Tuning a minibinder against a Paracoccus thioesterase

The target is a YbgC/FadM family acyl-CoA thioesterase from Paracoccus.

Target sequence: MHLKPPPQDGHGFTQTYRIYYADTDAGGIVYHSKYLEFAERSRSELLRHVGYPLVSPNGEQFVARNADIAWQRPACLDDLIACTSSVISIRGASVRIRHVFRKENQVLVRIEIELAHINKSMKPARIPPALVEAFLPYLEPGTPG

Starting binder sequence: GEDYYASLRFQPNPEAAEKEKKKLAKKIRKKFPPEKYRLPAFIEPRRFRGRPYYVIVVEVERR

Computed backbone of the complex, before any changes:
Amino acid sequence: MHLKPPPQDGHGFTQTYRIYYADTDAGGIVYHSKYLEFAERSRSELLRHVGYPLVSPNGEQFVARNADIAWQRPACLDDLIACTSSVISIRGASVRIRHVFRKENQVLVRIEIELAHINKSMKPARIPPALVEAFLPYLEPGTPG
Amino acid sequence: GEDYYASLRFQPNPEAAEKEKKKLAKKIRKKFPPEKYRLPAFIEPRRFRGRPYYVIVVEVERR
Repeated sequence: MHLKPPPQDGHGFTQTYRIYYADTDAGGIVYHSKYLEFAERSRSELLRHVGYPLVSPNGEQFVARNADIAWQRPACLDDLIACTSSVISIRGASVRIRHVFRKENQVLVRIEIELAHINKSMKPARIPPALVEAFLPYLEPGTPG
Repeated sequence: GEDYYASLRFQPNPEAAEKEKKKLAKKIRKKFPPEKYRLPAFIEPRRFRGRPYYVIVVEVERR
């Protein structure tokens, strides 16, 4: 199954994953916790795409603060799944991101996660204005979900 | 096709994680009546790049 083109509104960033044996339990379905790992990898690629390196030269980074997860349907061995990441909201030192996992057009797992932006001293640090601007193409329409 | 839900929080030490678990479970209970739902709650120790941290998990299970 081919992934569909990005939506015309352009608010999502998509990365695909092939499901391997290492991702599945004895029953042949993907471990629930594996979706958090896939989501983290997808966020890292979104950040790279918008110009925020994994190794920040000034020691700034995003760390997870909270998440809400709904597992609706499993993925199985050899499935090709897509994680689409979008920005729900940006605040001065935090961002909320939605990850939606799909097989074809069927939603499997939904994650909303809040990330705090921190400096090398582990204190809140304002998200740079250039990064806020770079996130805007991925911002969801302003309606709360 | 029933949804399975979880709410997670991240804390740097086990004492903070225990306090947050109680707080989170109370918050989630408001949305999910005990007659219909169980809320198993637990803390998973994890490591990220050598640093320990604690994941507080409150799950929502239909009775």

Every structure and outcome here comes from computational prediction, and none has been confirmed by experiment.

1. Problem: Binder loop residue N13 makes no steady target contact. Does N13T improve predicted recognition of the target? Solution: No, recognition is essentially unaffected, and the starting design remains the parent sequence, the one to beat. Threonine finds no lasting partner either, which probably explains the tie.

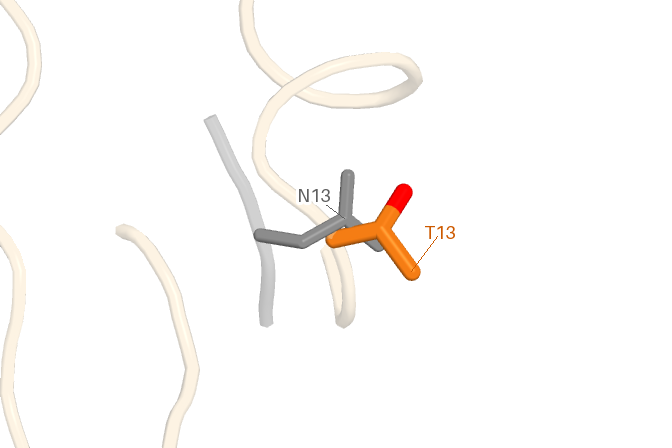
N13T, with no target residue near enough to draw; close-ups show old side chains in gray, new ones in orange and target residues in blue. These views use one predicted model apiece and draw its polar contacts as dashes; the text follows the consensus of the predictions, so the two can differ.

2. Problem: Binder loop residue E2 only grazes target W71 and Q72. If built, would the E2V variant be expected to bind better than the parent sequence? Solution: Probably not; it would fall short. The binder no longer has a reliable placement, a loss that glutamate's faint contacts do not explain.

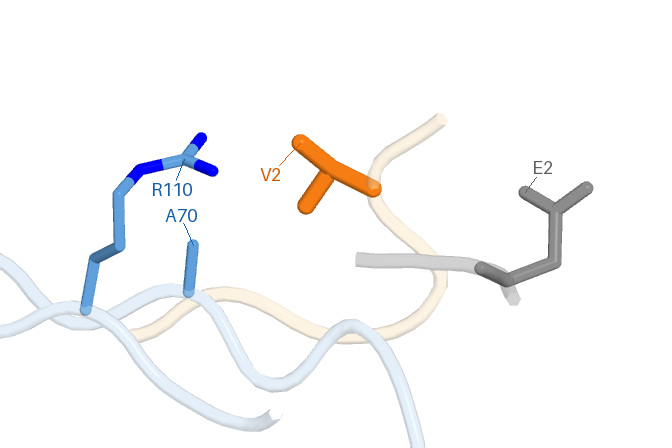
E2V near target A70 and R110, with the old binder laid onto the new pose.

3. Problem: F10, in the binder's first strand, rests against target A64, R65 and N66 and makes a backbone hydrogen bond with R65. Is changing it along with the lightly engaged E2, in E2N+F10D, enhancing, neutral or detrimental for predicted affinity? Solution: Detrimental. No convincing bound arrangement emerges. A small, charged aspartate may be a poor substitute for the ring, though either substitution could be responsible.

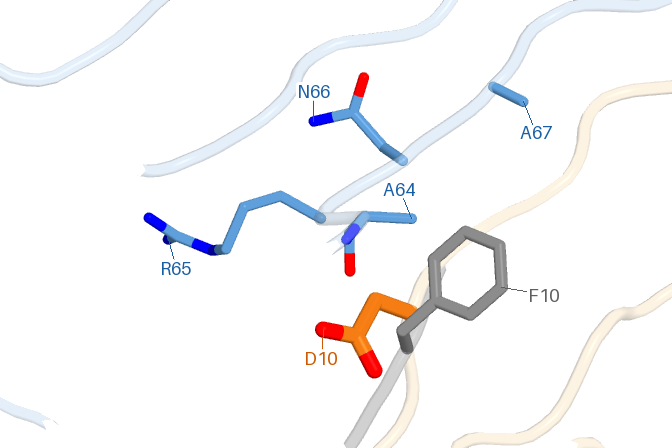
F10D beside target A64, R65, N66 and A67.

4. Problem: F10N+A25V replaces the same ring and a binder helix residue with no steady target contact. Does it improve predicted recognition? Solution: No, recognition worsens, and the binder's position becomes uncertain. Losing the ring's broad surface is again a plausible cause, but A25V cannot be ruled out.

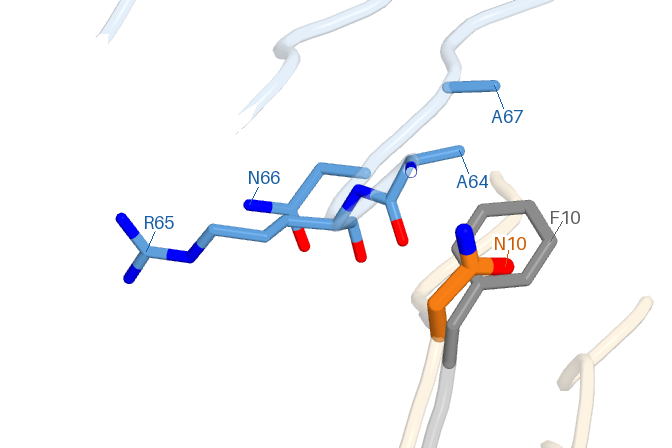
F10N beside target A64, R65, N66 and A67.

5. Problem: Y4, in the binder's first strand, lies against target H32 and W71 and pairs with the W71 backbone. Would a Y4I variant be expected to bind better than the parent sequence? Solution: Probably not; it seems to fall short, though with some doubt. The model cannot place it confidently. Isoleucine suits strands, but may lack the flat face needed against two aromatic neighbors.

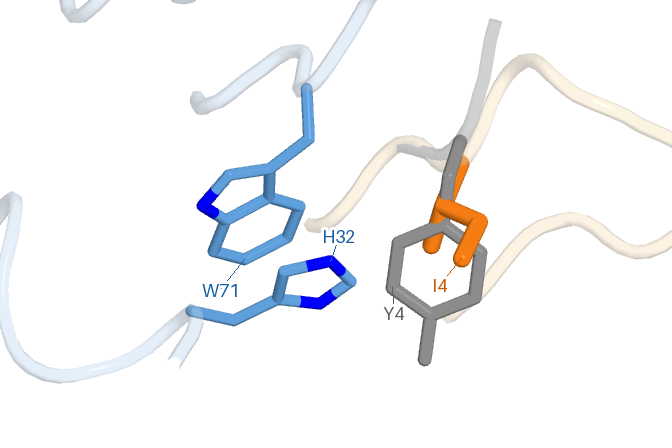
Y4I beside target H32 and W71.

6. Problem: L8, in the binder's first strand, makes a backbone hydrogen bond with target A67 and touches I69. How should L8P's effect on predicted affinity be classified? Solution: Detrimental. The complex has no dependable geometry. Proline lacks a backbone amide hydrogen and restricts the chain's shape, so it probably disrupts pairing between the binder and target strands.

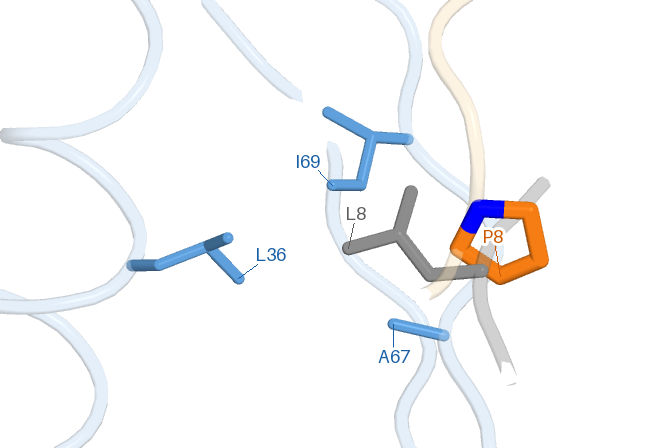
L8P with target L36, A67 and I69.

7. Problem: A6, in the same binder strand, pairs with the backbone of target I69 and touches W71. Does A6M improve predicted recognition? Solution: No; recognition is about the same, and the parent sequence stays. Methionine keeps both contacts, while binder L8 gains packing against target A67 and binder R51 against target M122. There appears to be room for the longer side chain, but extra contacts do not guarantee a gain.

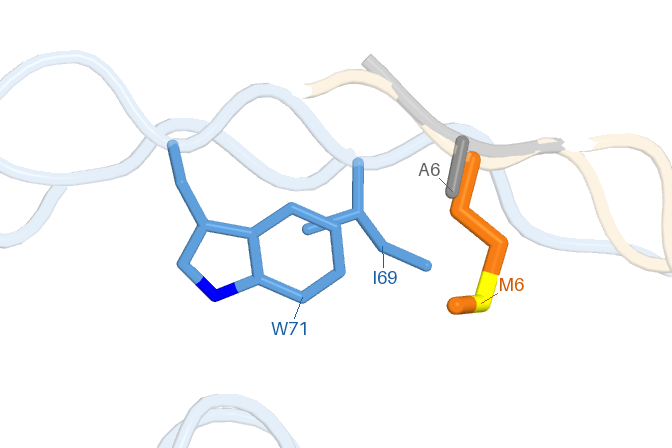
A6M beside target I69 and W71.

8. Problem: Binder F10 lies along target A64, R65 and N66. Would F10R alone beat the parent sequence in predicted binding? Solution: Probably not; it would fall short. No clear docking position survives, and here position 10 is solely responsible. Arginine may suffer from replacing a compact ring with a flexible, positive side chain near target R65.

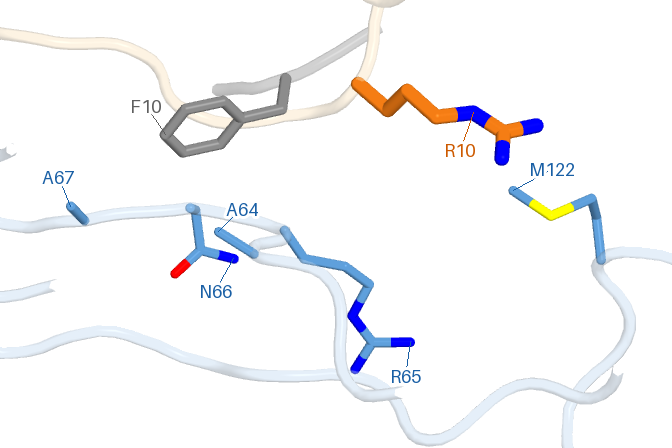
F10R with target A64, R65, N66, A67 and M122.

9. Problem: Binder A6 contacts target I69 and W71, whereas P40, in the binder's second strand, has no steady target contact. Is A6M+P40V enhancing, neutral or detrimental for predicted affinity? Solution: Strongly enhancing, and this variant becomes the parent sequence. M6 keeps its backbone bond and packs against both I69 and W71. Binder D3 gains a backbone bond with W71, while binder E2 and L8 gain packing against target A70 and A67, respectively. Since A6M alone is neutral, P40V makes the difference, at least alongside methionine. V40 has no steady target contact either, so it may work by making the binder's own sheet more regular.

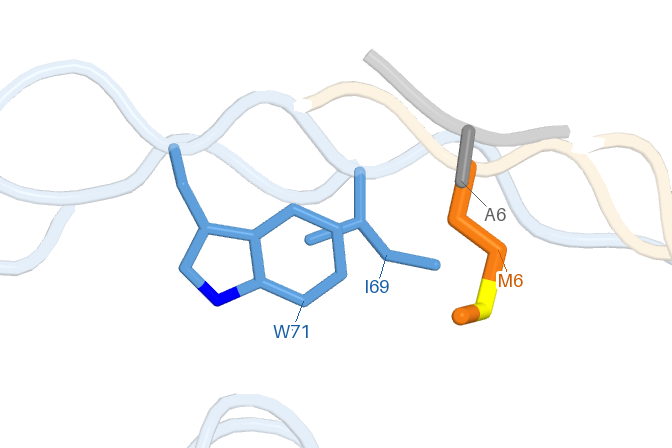
The A6M substitution of A6M+P40V, beside target I69 and W71.

10. Problem: S7, in the binder's first strand, hydrogen-bonds to target D68. Does S7L improve predicted recognition? Solution: No, recognition worsens sharply. Leucine touches D68 without that bond. Binder F10 regains a backbone bond with target R65, but binder E2, D3 and Y5 lose contacts with target A70, W71 and I69, respectively. This wider loosening may matter more than the missing serine bond alone.

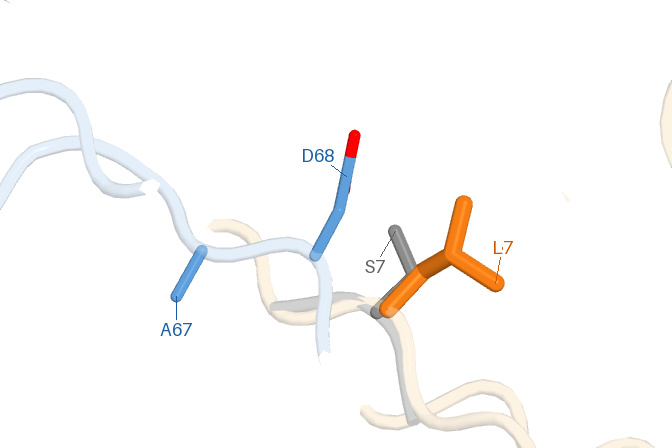
S7L beside target A67 and D68.

11. Problem: Binder L8 contacts target A67 and I69, and F48, in the binder's second strand, leans on target V63 and M122. Would L8R+F48T be expected to bind better than the parent sequence? Solution: Probably not; it would fall far short. The binder finds no reliable placement. Both substitutions put polar groups where nonpolar side chains met nonpolar partners, a likely cost that cannot be divided between them.

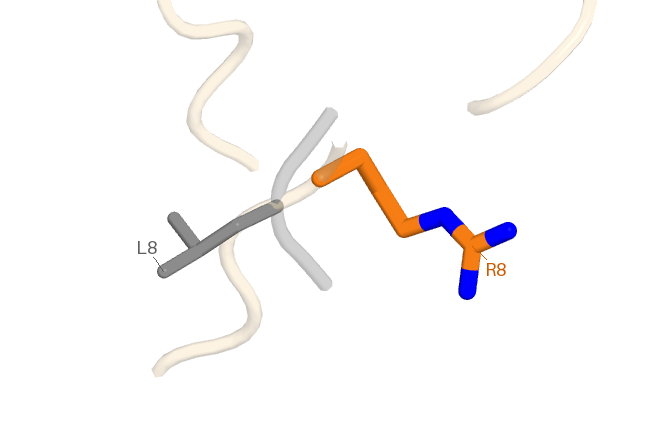
L8R, with the old binder laid onto the new pose and no target residue near enough to draw.

12. Problem: Binder E2 now rests against target A70. How should E2P's effect on predicted affinity be classified? Solution: Enhancing, so E2P joins the parent sequence. Proline only brushes target A70, W71 and Q72, while binder F10 recovers its backbone bond with target R65. A stiffer loop may help align the strand that follows.

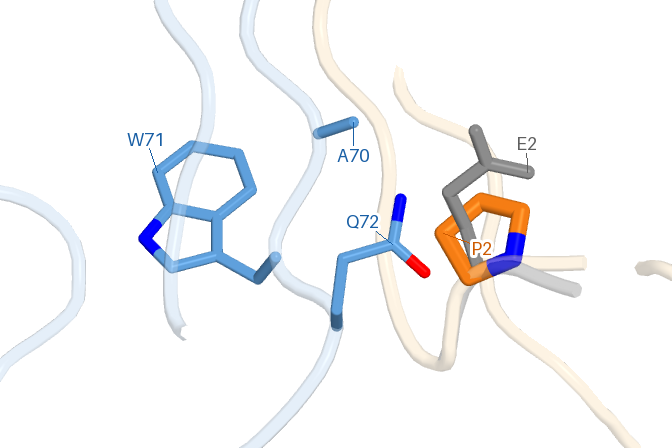
E2P beside target A70, W71 and Q72.

13. Problem: In the binder's first strand, Y5 hydrogen-bonds to target D68 and lies across D68, I69 and A70, while F10 covers target A64 through N66. Does Y5L+F10V improve predicted recognition? Solution: No, recognition worsens. L5 loses the hydrogen bond and merely skims I69, A70 and W71. V10 keeps its backbone bond but packs only against R65. Both smaller side chains seem to cover less surface, and either could account for the decline.

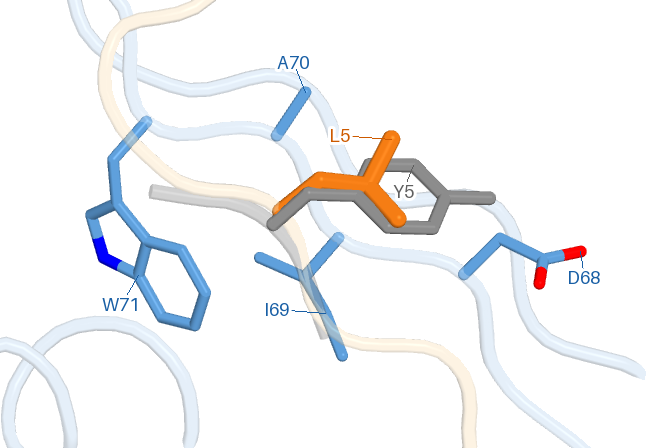
Y5L with target D68, I69, A70 and W71.

14. Problem: Binder loop residue N13 still has no steady target partner. Would N13T beat the current parent sequence in predicted binding? Solution: Probably not; they would be even, and asparagine stays. Threonine also makes no lasting contact. Binder F10 loses its backbone bond with target R65, apparently at little cost.

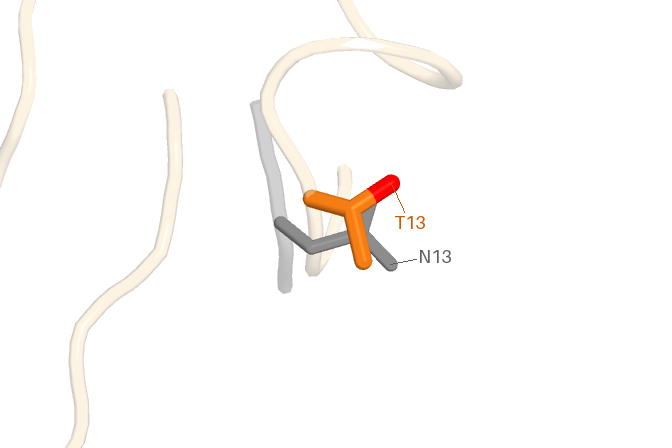
N13T, with no target residue close enough to show.

15. Problem: I56, in the binder's third strand, makes no steady target contact. Is I56V enhancing, neutral or detrimental for predicted affinity? Solution: Enhancing, and I56V is carried forward. Valine does not engage the target either, so contacts do not explain the gain. The slightly smaller side chain might fit the binder's own fold better.

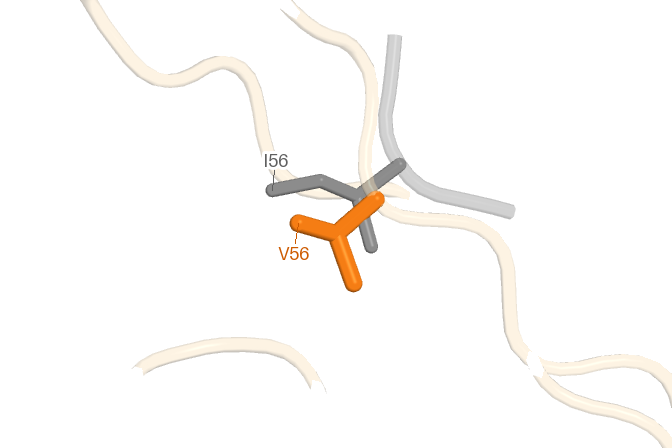
I56V, with no target residue close enough to show.

16. Problem: Binder S7 hydrogen-bonds to target D68, and binder F10 lies against target A64 and R65. Does S7F+F10H improve predicted recognition? Solution: No; recognition is about the same, and the parent sequence stays. F7 trades the hydrogen bond for packing against D68, while H10 keeps phenylalanine's contacts and adds a hydrogen bond to the A64 backbone. Binder P2 settles against target A70 and Q72, but binder Y5 loses its D68 bond and I69 contact. Gains and losses may cancel.

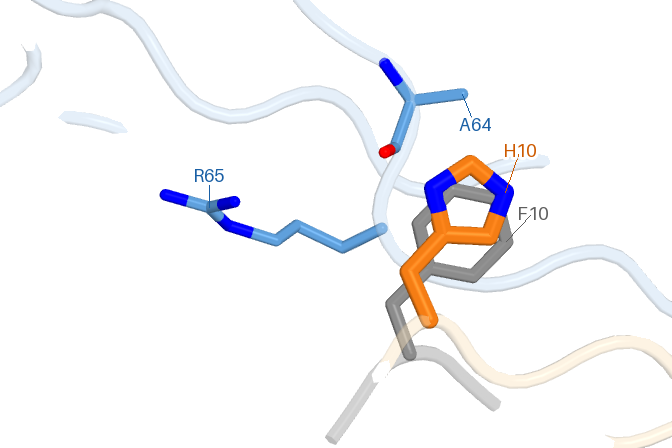
F10H beside target A64 and R65.

17. Problem: Binder loop residue P2 lightly touches target A70, W71 and Q72. Would a P2H variant be expected to bind better than the parent sequence? Solution: Probably not; it would fall short. Histidine makes fuller contact with A70 and Q72, which suggests that proline's value lies in shaping the backbone.

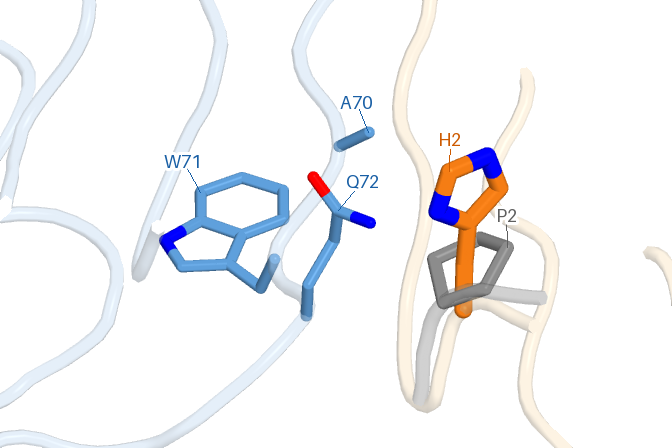
P2H beside target A70, W71 and Q72.

The best design overall carries E2P+A6M+P40V+I56V. Its interface is modelled with confidence, and it is predicted to bind far better than the start.

Final binder sequence: GPDYYMSLRFQPNPEAAEKEKKKLAKKIRKKFPPEKYRLVAFIEPRRFRGRPYYVVVVEVERR

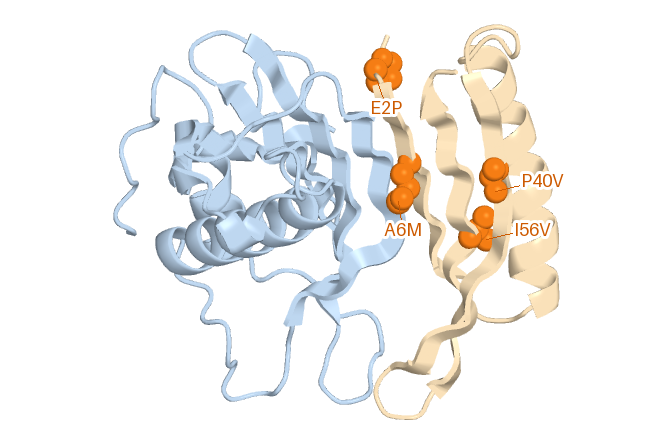
The final complex, with the target in pale blue, the binder in pale orange and side chains that differ from the start as orange spheres.

Against this target, the predictions favor a binder strand, residues 3 to 10, that pairs with the backbone of target R65, A67, I69 and W71. Along it, they favor an aromatic Y4 against target H32 and W71, nonpolar M6 and L8, and Y5, S7 and R9 offering hydrogen bonds or a salt bridge to target D68. Position 10 appears to suit a flat ring: phenylalanine, or histidine when paired with S7F. Binder F48 covers a second, nonpolar patch at target V63 and M122, with binder R49 and R51 also touching M122.

The predictions also reward binder residues with little or no target contact: proline at 2, and valine at 40 (alongside M6) and 56. They disfavor proline at 8 in the pairing strand, leucine at 7, arginine at 10, valine or histidine at 2, and, on the whole, variants that strip aromatic rings from the interface.